# Reviewing a minibinder against a DUF4773 domain-containing protein

The binder covers a surface made mostly of beta strands, where cysteines, a tyrosine and a methionine lie among polar side chains. The target is a DUF4773 domain-containing protein from Onchocercidae, and the sequence shown may be a single domain of it. All structures and binding effects here are computed, and however plausible, none has been measured.

Target sequence: MDVTMVVENGSLSDDIDNDTMNATNCQCIRKNCACCMMLNIPKISLNGYACVNITYISEDIGLRLSFSVNGYVYISREISLRNPPPYCLSLPFLKEYAAICIHLRDLKFRKTNIDGCLELDAELYHVHVATVHLGCFSIPI

Starting design, a helical minibinder of 74 residues: DDEEERLARLNRSTNQILLRRIVRRLRRKARRKGRGTGKLERILARLSSGKPLSPEQMQAVGQEAFEEFQALQQ

Computed backbone of the complex, before any changes:
Amino acid sequence: MDVTMVVENGSLSDDIDNDTMNATNCQCIRKNCACCMMLNIPKISLNGYACVNITYISEDIGLRLSFSVNGYVYISREISLRNPPPYCLSLPFLKEYAAICIHLRDLKFRKTNIDGCLELDAELYHVHVATVHLGCFSIPI
Amino acid sequence: DDEEERLARLNRSTNQILLRRIVRRLRRKARRKGRGTGKLERILARLSSGKPLSPEQMQAVGQEAFEEFQALQQ
Repeated sequence: MDVTMVVENGSLSDDIDNDTMNATNCQCIRKNCACCMMLNIPKISLNGYACVNITYISEDIGLRLSFSVNGYVYISREISLRNPPPYCLSLPFLKEYAAICIHLRDLKFRKTNIDGCLELDAELYHVHVATVHLGCFSIPI
Repeated sequence: DDEEERLARLNRSTNQILLRRIVRRLRRKARRKGRGTGKLERILARLSSGKPLSPEQMQAVGQEAFEEFQALQQ
């Protein structure tokens, strides 16, 4: 089984502190956060600069999530803060029956911020073939 | 819809900050390995001017990053 190749996000190539790699993959400016990575997942033909953007809108509306590859936005939608489902996409350049699914994990609601982590799961014929941890964010509310 | 357009602009800006950070790190690695950095310098200049990368430039960034993993593929 081929290992999914995750293109380095430009860290200083320290093999130590993999935990800090999540912080370097993500950037928040006020209530807008992005987690981006240069991806190469050959099993599904996904190659490019992938970004998930999370924006806090309001307690009533929740978050807005978008996903882009090489600057082209494939999904942009409002999501609930409670039990957000994964969002699976069959992008036009992926292999037939391939999908990339976006997961928000480990959501924690604090008084001044929302913490969470973003993962991409690659599927082929509905079978999981790769997981990519994009990183974790702390978005002020 | 002004709010959606405002958010899209902020997202593009944030995504460009992260991309520039990635390219700078790739340039640092290339320098440490004694490889030429001319392509990465031109890409950084374009990103600093606020312009999006061309498809060819994006492919070059991917190829530079991917070369670090090719040694592991054997």

The binder's first helix runs along the strands, from the target's Arg64 and Thr55, past Asn53, Cys36 and Gln27, to Tyr49. Its third helix meets the target's Tyr49, Met38, Asn40 and Met5. A script chooses the replacements, all of them in the binder, and each variant is built on the best design so far and compared with it.

## 1. Leu10Phe + Ala65Glu

Leu10, in the first helix, rests against the target's Asn32, while Ala65, in the third, has no lasting contact with the target. The variant comes out far behind in the prediction and cannot be placed reliably on the target. A larger ring at 10 or a new charge at 65 could be responsible, and the pairing does not tell them apart. The starting design stays.

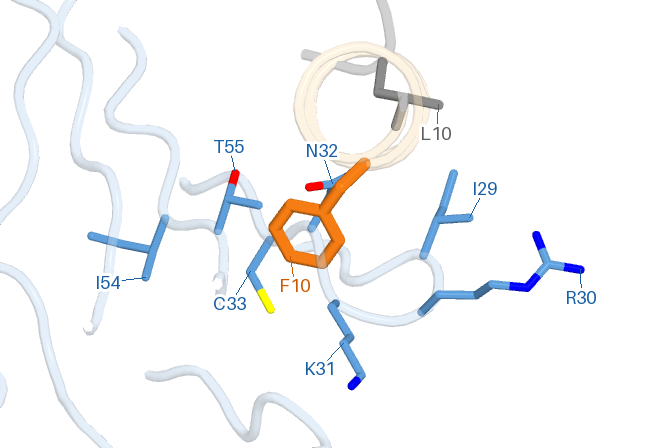
Leu10Phe, laid onto the earlier pose near the target's Ile29, Asn32 and Thr55, with the old side chain gray, the new one orange and target residues blue. Here and below, any dashes link polar atoms that lie close in one sampled model; the text follows the consensus of the predictions, so the two can differ.

## 2. Leu18Asn + Ile22Ser

Leu18 covers the target's Cys26, Gln27, Ala34 and Cys36, and Ile22 leans on its Tyr49. The modelled interface deteriorates sharply, and the pair is dropped.

The binder settles differently. Asn18 hydrogen-bonds to the target's Ala34 backbone and, through its own backbone, to Tyr49, and it still touches Cys36, but Ser22 only grazes Tyr49. The binder's Thr14 and Phe66 also pick up the target's Asn32 and Pro42, respectively. The new hydrogen bonds probably cannot repay the lost nonpolar cover.

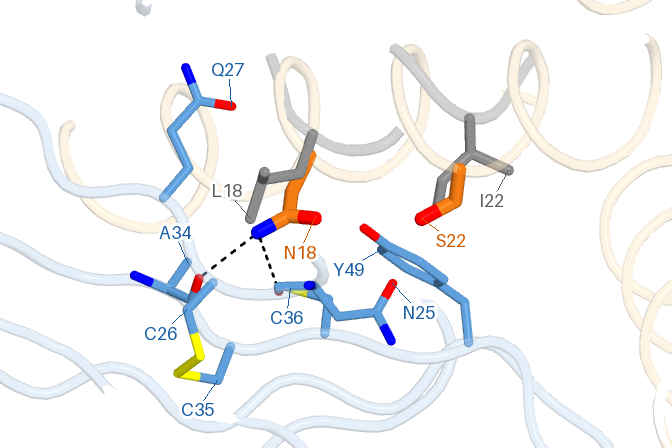
Leu18Asn + Ile22Ser beside the target's Cys26, Gln27, Ala34, Cys36 and Tyr49.

## 3. Arg21Leu + Lys29Asn

Both sit in the first helix, where Arg21 hydrogen-bonds to the target's Gln27 and Lys29 just brushes its Leu12. The prediction puts this variant well behind, with no dependable binding arrangement, and it is set aside. Leucine's side chain cannot donate a hydrogen bond, which makes position 21 the likelier cause, though it is not changed alone.

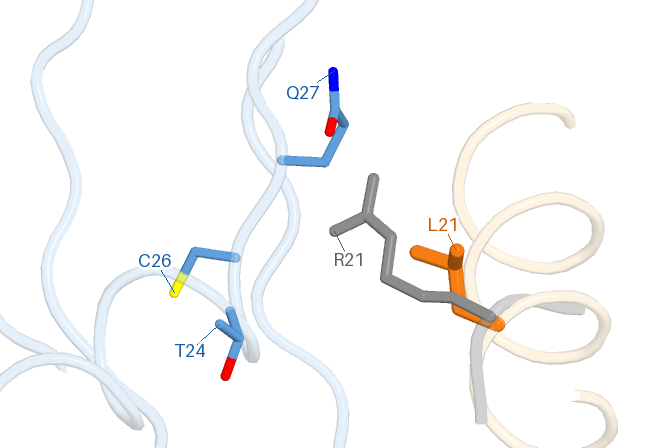
Arg21Leu, laid onto the earlier pose near the target's Thr24, Cys26 and Gln27.

## 4. Arg21Glu + Arg28Glu

The hydrogen bond to the target's Gln27 again involves a replaced residue, Arg21, whereas Arg28 holds no regular contact. This variant also falls far behind in the prediction, its placement uncertain, and is discarded. Like leucine, glutamate cannot stand in as a donor, although reversing two charges on one helix may do harm of its own.

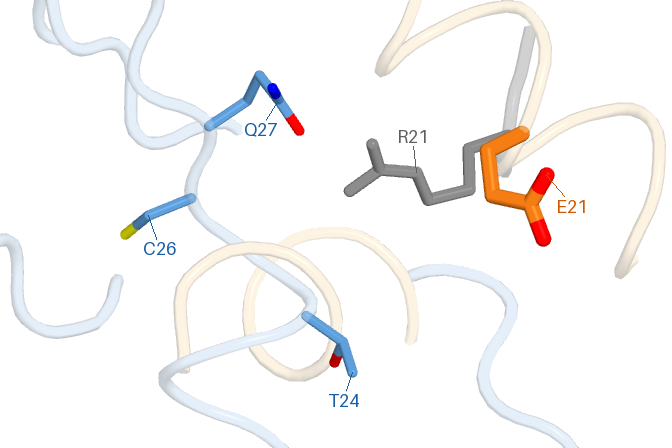
Arg21Glu, laid onto the earlier pose beside the target's Cys26 and Gln27.

## 5. Lys29Arg

Lys29 lies at the fringe of the interface, scarcely reaching the target's Leu12. The variant comes out about level in the prediction, so lysine stays. Arg29 forms no lasting contact, and exchanging one positive side chain for another here seems to matter little.

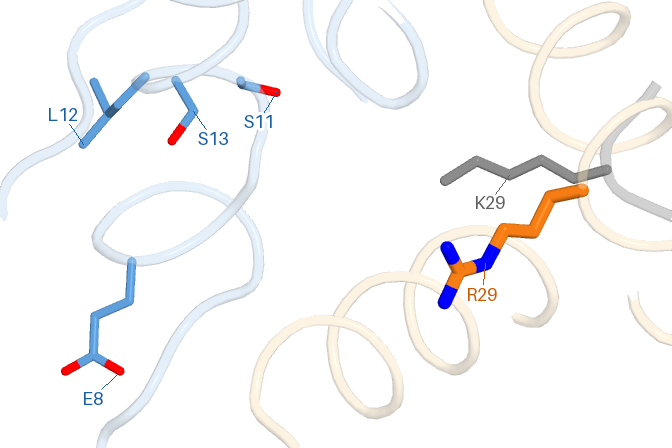
Lys29Arg near the target's Glu8, Ser11, Leu12 and Ser13.

## 6. Asn15Phe

Asn15, midway along the first helix, sits against the target's Cys36 and Cys51. It hydrogen-bonds to Asn53 and, through its backbone, to Tyr49. The modelled interface deteriorates severely, and asparagine is kept.

No trustworthy pose emerges. Phenylalanine has no polar group for the target's Asn53, and its ring may also crowd the cysteines. As a lone replacement, it ties the loss to position 15.

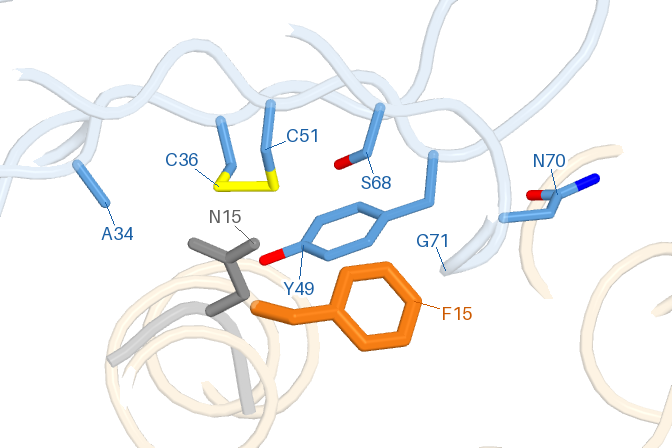
Asn15Phe, laid onto the earlier pose among the target's Ala34, Cys36, Tyr49 and Cys51.

## 7. Asn15Phe + Arg25Lys

The same replacement of Asn15, the partner of the target's Asn53, now comes with one at Arg25, which lightly touches the target's Asn9. The pair lands far behind in the prediction and is not kept. Placement is again unreliable. Phe15 alone is enough for that, so little is learned about Lys25 except that it offers no rescue.

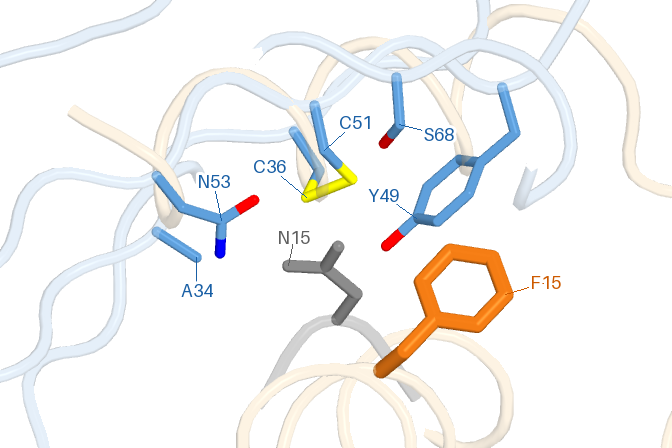
Asn15Phe, laid onto the earlier pose near the target's Cys36, Cys51 and Asn53.

## 8. Ala65Glu + Glu68Tyr

Neither of these third-helix residues makes regular contact with the target. The modelled interface deteriorates greatly, and both replacements are dropped.

The binder moves, but Glu65 and Tyr68 still engage nothing on the target, so the contacts do not explain the loss. Glu65 is shared with variant 1, which casts suspicion on it without isolating it.

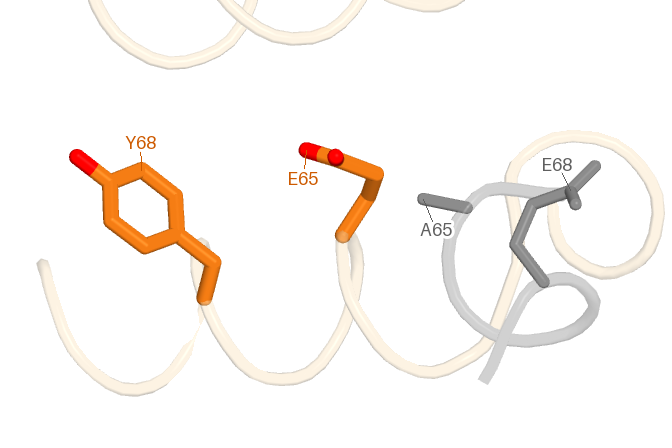
Ala65Glu + Glu68Tyr, with the old binder laid onto the new pose and no target residue close enough to draw.

## 9. Leu19Glu + Ala65Gly

Leu19 lies against the target's Tyr49 and hydrogen-bonds to it through the backbone, while Ala65 has no settled partner. In the prediction this variant trails by a wide margin, with no credible pose, and is rejected. A carboxylate is a poor substitute for leucine against an aromatic ring, and glycine tends to loosen a helix, so either could contribute.

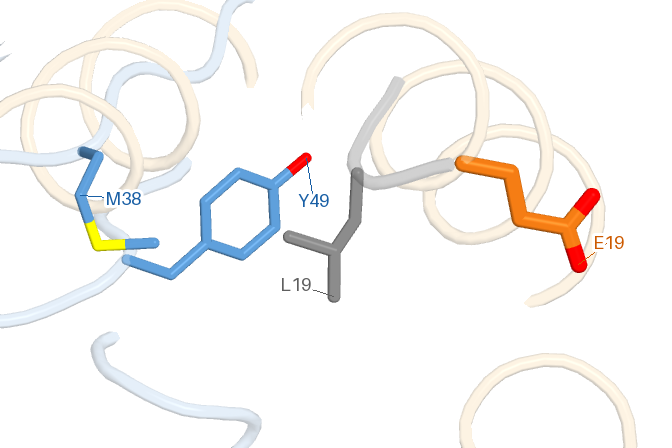
Leu19Glu, laid onto the earlier pose beside the target's Met38 and Tyr49.

## 10. Leu19Phe + Ile22Val

Leu19 and Ile22, a helical turn apart, both press against the target's Tyr49. The modelled interface deteriorates heavily, so the original pair remains. The variant cannot be positioned with confidence. Both new side chains are nonpolar, which suggests that shape matters around this tyrosine as well as hydrophobicity.

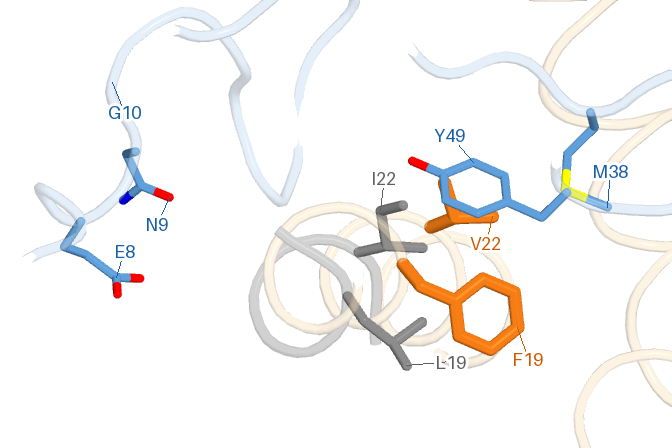
Leu19Phe + Ile22Val near the target's Asn9, Met38 and Tyr49.

## 11. Asn15Trp

This replacement returns to Asn15, seated on the target's Cys36 and Cys51 and bonded to Asn53. The variant comes out far behind in the prediction and is discarded, with no reliable pose. Tryptophan can donate a hydrogen bond, but its large, rigid ring probably cannot reproduce the fit of a small amide.

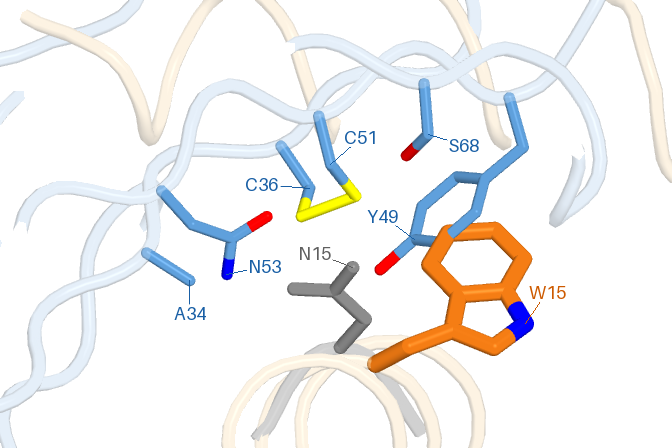
Asn15Trp, laid onto the earlier pose among the target's Cys36, Tyr49, Cys51 and Asn53.

## 12. Leu19Arg + Phe66Ile

Leu19 touches the target's Tyr49, and Phe66, in the third helix, touches its Met5 and Asn40. The modelled interface deteriorates markedly, and neither replacement survives.

Arg19 keeps both the packing and the backbone bond to Tyr49, but Ile66 loses hold of the target. As the binder repositions, its Met58 leaves Tyr49, its Leu47 reaches the target's Met38, and its Thr14 gains the target's Ile29 and Asn32. A weaker grip by the third helix is a plausible cause, though Arg19 may share the blame.

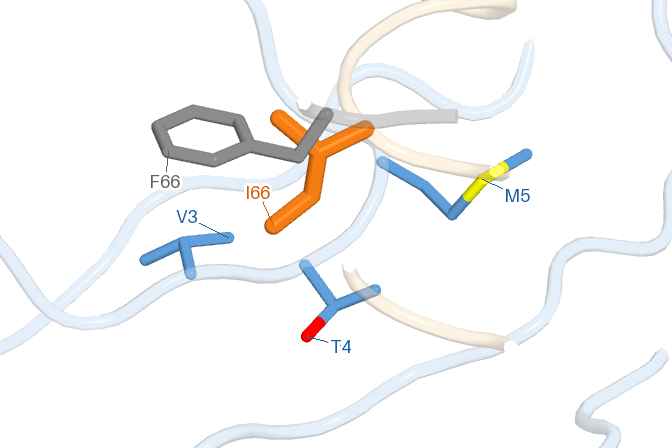
Phe66Ile, with the old binder laid onto the new pose, near the target's Val3, Thr4 and Met5.

## 13. Asn15Ala + Arg25Tyr

Asn15 bonds to the target's Asn53 above the cysteines, and Arg25 skims the target's Asn9. The prediction leaves this variant far behind, without a dependable placement, and it is dropped. Alanine is too small to crowd anything, so the missing amide is a likelier explanation than bulk at 15. An effect of Tyr25 cannot be excluded.

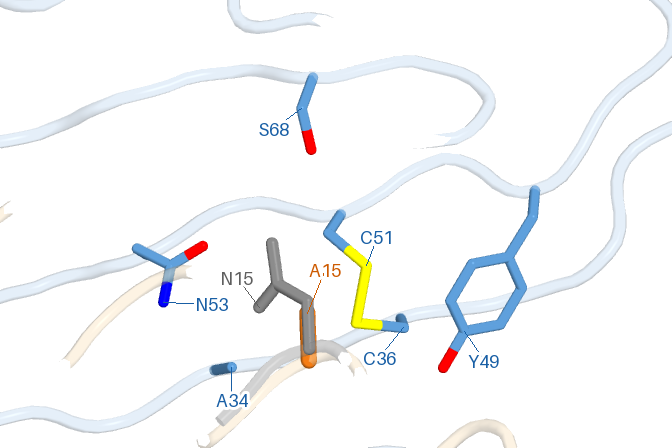
Asn15Ala beside the target's Cys36, Cys51 and Asn53.

## 14. Leu7Met + Asn15Gly

Leu7 rests on the target's Thr55, and Asn15 on its Cys36 and Cys51, next to Asn53. The modelled interface deteriorates badly, no convincing pose is found, and the starting design stands. Met7 is not tested separately, but replacements at 15 fare poorly whether large or small. Losing asparagine's fit and its bond to Asn53 would account for them all.

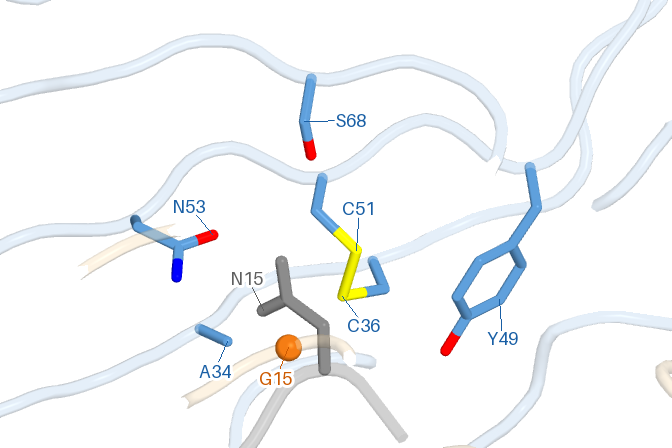
Asn15Gly near the target's Ala34, Cys36, Cys51 and Asn53.

## 15. Arg28Lys

Arg28, late in the first helix, has no persistent partner on the target. The modelled interface is essentially unchanged, and the replacement is not adopted. Lys28 keeps the positive charge and likewise stays out of contact, which fits the neutral result.

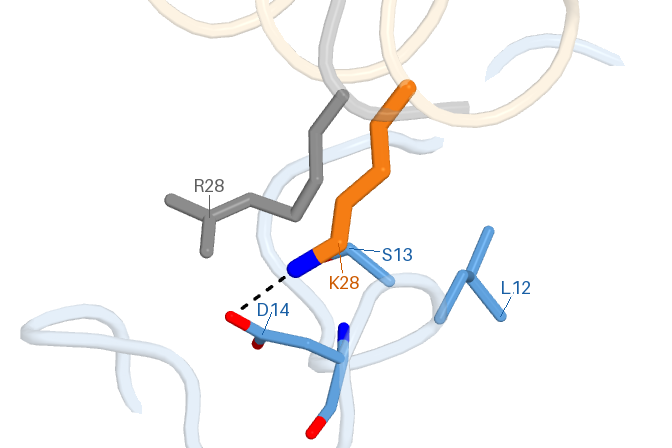
Arg28Lys near the target's Leu12, Ser13 and Asp14.

## 16. Arg28Leu + Gln63Glu

Neither Arg28 in the first helix nor Gln63 in the third touches the target consistently. The variant comes out ahead in the prediction and becomes the best design so far, with both replacements carried forward.

Leu28 and Glu63 form no steady contacts either, although the binder's Thr14 now reaches the target's Ile29. The gain has no direct explanation at the replaced positions. It may reflect lower positive charge or subtly different helix packing, and neither replacement can be credited alone.

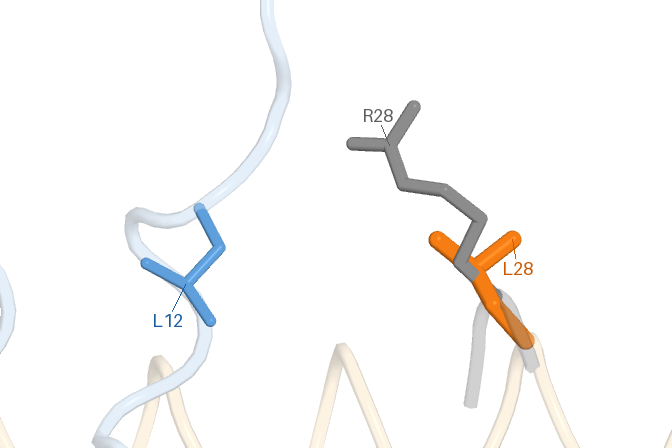
Arg28Leu near the target's Leu12.

## 17. Asn11Arg

Asn11, a turn before Asn15, lies against the target's Asn53. The modelled interface improves, and Arg11 joins Leu28 and Glu63 in the best design so far.

The binder adjusts its position, and Arg11 keeps the Asn53 contact while adding a hydrogen bond to the target's Thr55. It also comes close to the like charge of the target's Arg64. The longer reach and new bond appear to outweigh that repulsion.

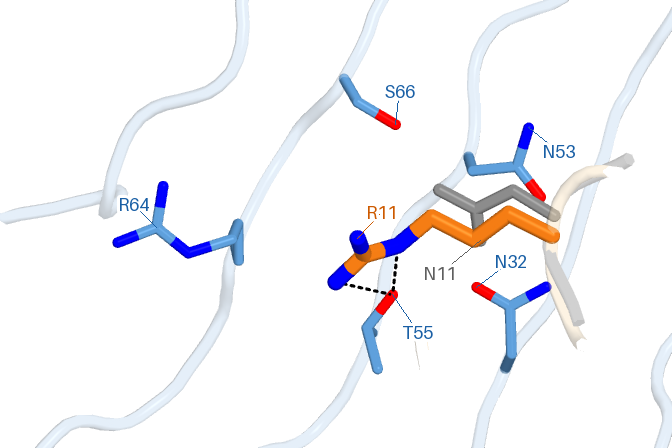
Asn11Arg among the target's Asn32, Asn53, Thr55, Arg64 and Ser66.

## 18. Gln59Arg + Gly62Ala

In the third helix, Gln59 has no stable contact and Gly62 only just reaches the target's Met38. The prediction places this variant ahead, and both replacements are kept.

Arg59 lies against the target's Gly71 and Tyr72, and Ala62 against its Tyr49 and Asn70. The binder reseats, bringing its Ile17 onto the target's Gln27 and Ile29, and its Leu18 onto Cys35. Its Arg6 also leaves the like-charged target residue Arg30. Broader packing and alanine's preference for helices probably help, but the two replacements' shares are unknown.

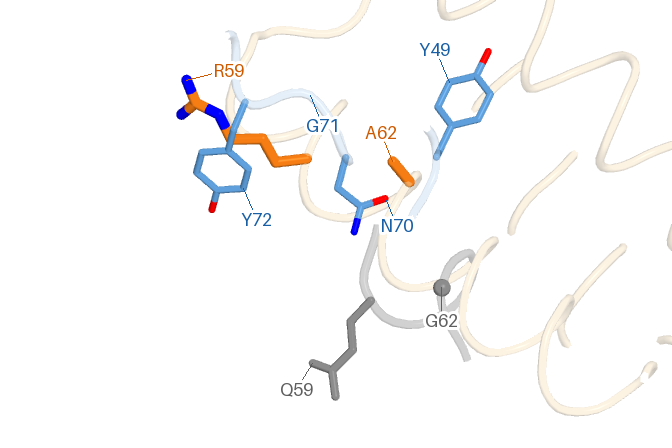
Gln59Arg + Gly62Ala, with the old binder laid onto the new pose, beside the target's Tyr49, Asn70, Gly71 and Tyr72.

## The resulting design

The best design overall is variant 18, carrying Asn11Arg + Arg28Leu + Gln59Arg + Gly62Ala + Gln63Glu. It comes out far ahead of the start in the prediction, and its interface is modelled with confidence.

Final sequence: DDEEERLARLRRSTNQILLRRIVRRLRLKARRKGRGTGKLERILARLSSGKPLSPEQMRAVAEEAFEEFQALQQ

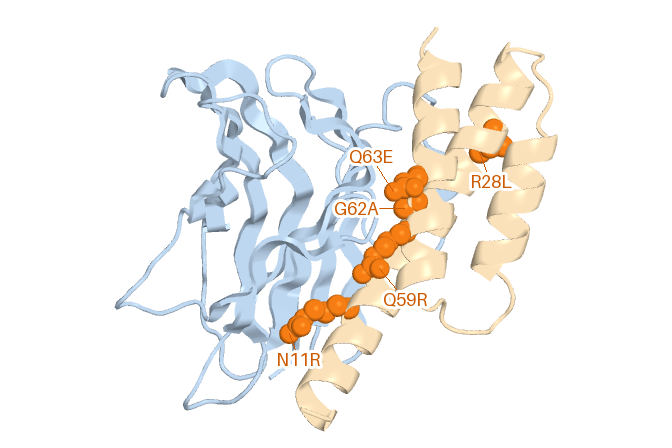
The whole final complex, with the target pale blue, the binder pale orange and side chains that differ from the start as orange spheres.

## What this target wants from a binder

On the first helix, the predictions favor asparagine at 15, fitted over the target's Cys36 and Cys51 and bonded to Asn53, and arginine at 11, reaching Thr55. These have the support of single replacements. Paired replacements suggest keeping Leu18 over the target's Cys26, Ala34 and Cys36, Leu19 and Ile22 against its Tyr49, and Arg21 as a donor to its Gln27.

On the third helix, they favor Arg59 together with a small Ala62, covering the target's Tyr49 and Asn70 to Tyr72. They also lean toward an aromatic residue at 66, where phenylalanine ends up against the target's Met38, Leu39, Asn47 and Gly48. Leu28 and Glu63 are favored as a pair, the latter finally touching the target's Asn70.

The predictions argue against aromatic or tiny side chains at 15, polar ones at 18 and 22 together, and removing the donor at 21. Position 65 calls for caution despite its lack of contacts, since every variant that changes it falls behind, always alongside another replacement. Swapping lysine and arginine at 28 or 29 makes little predicted difference.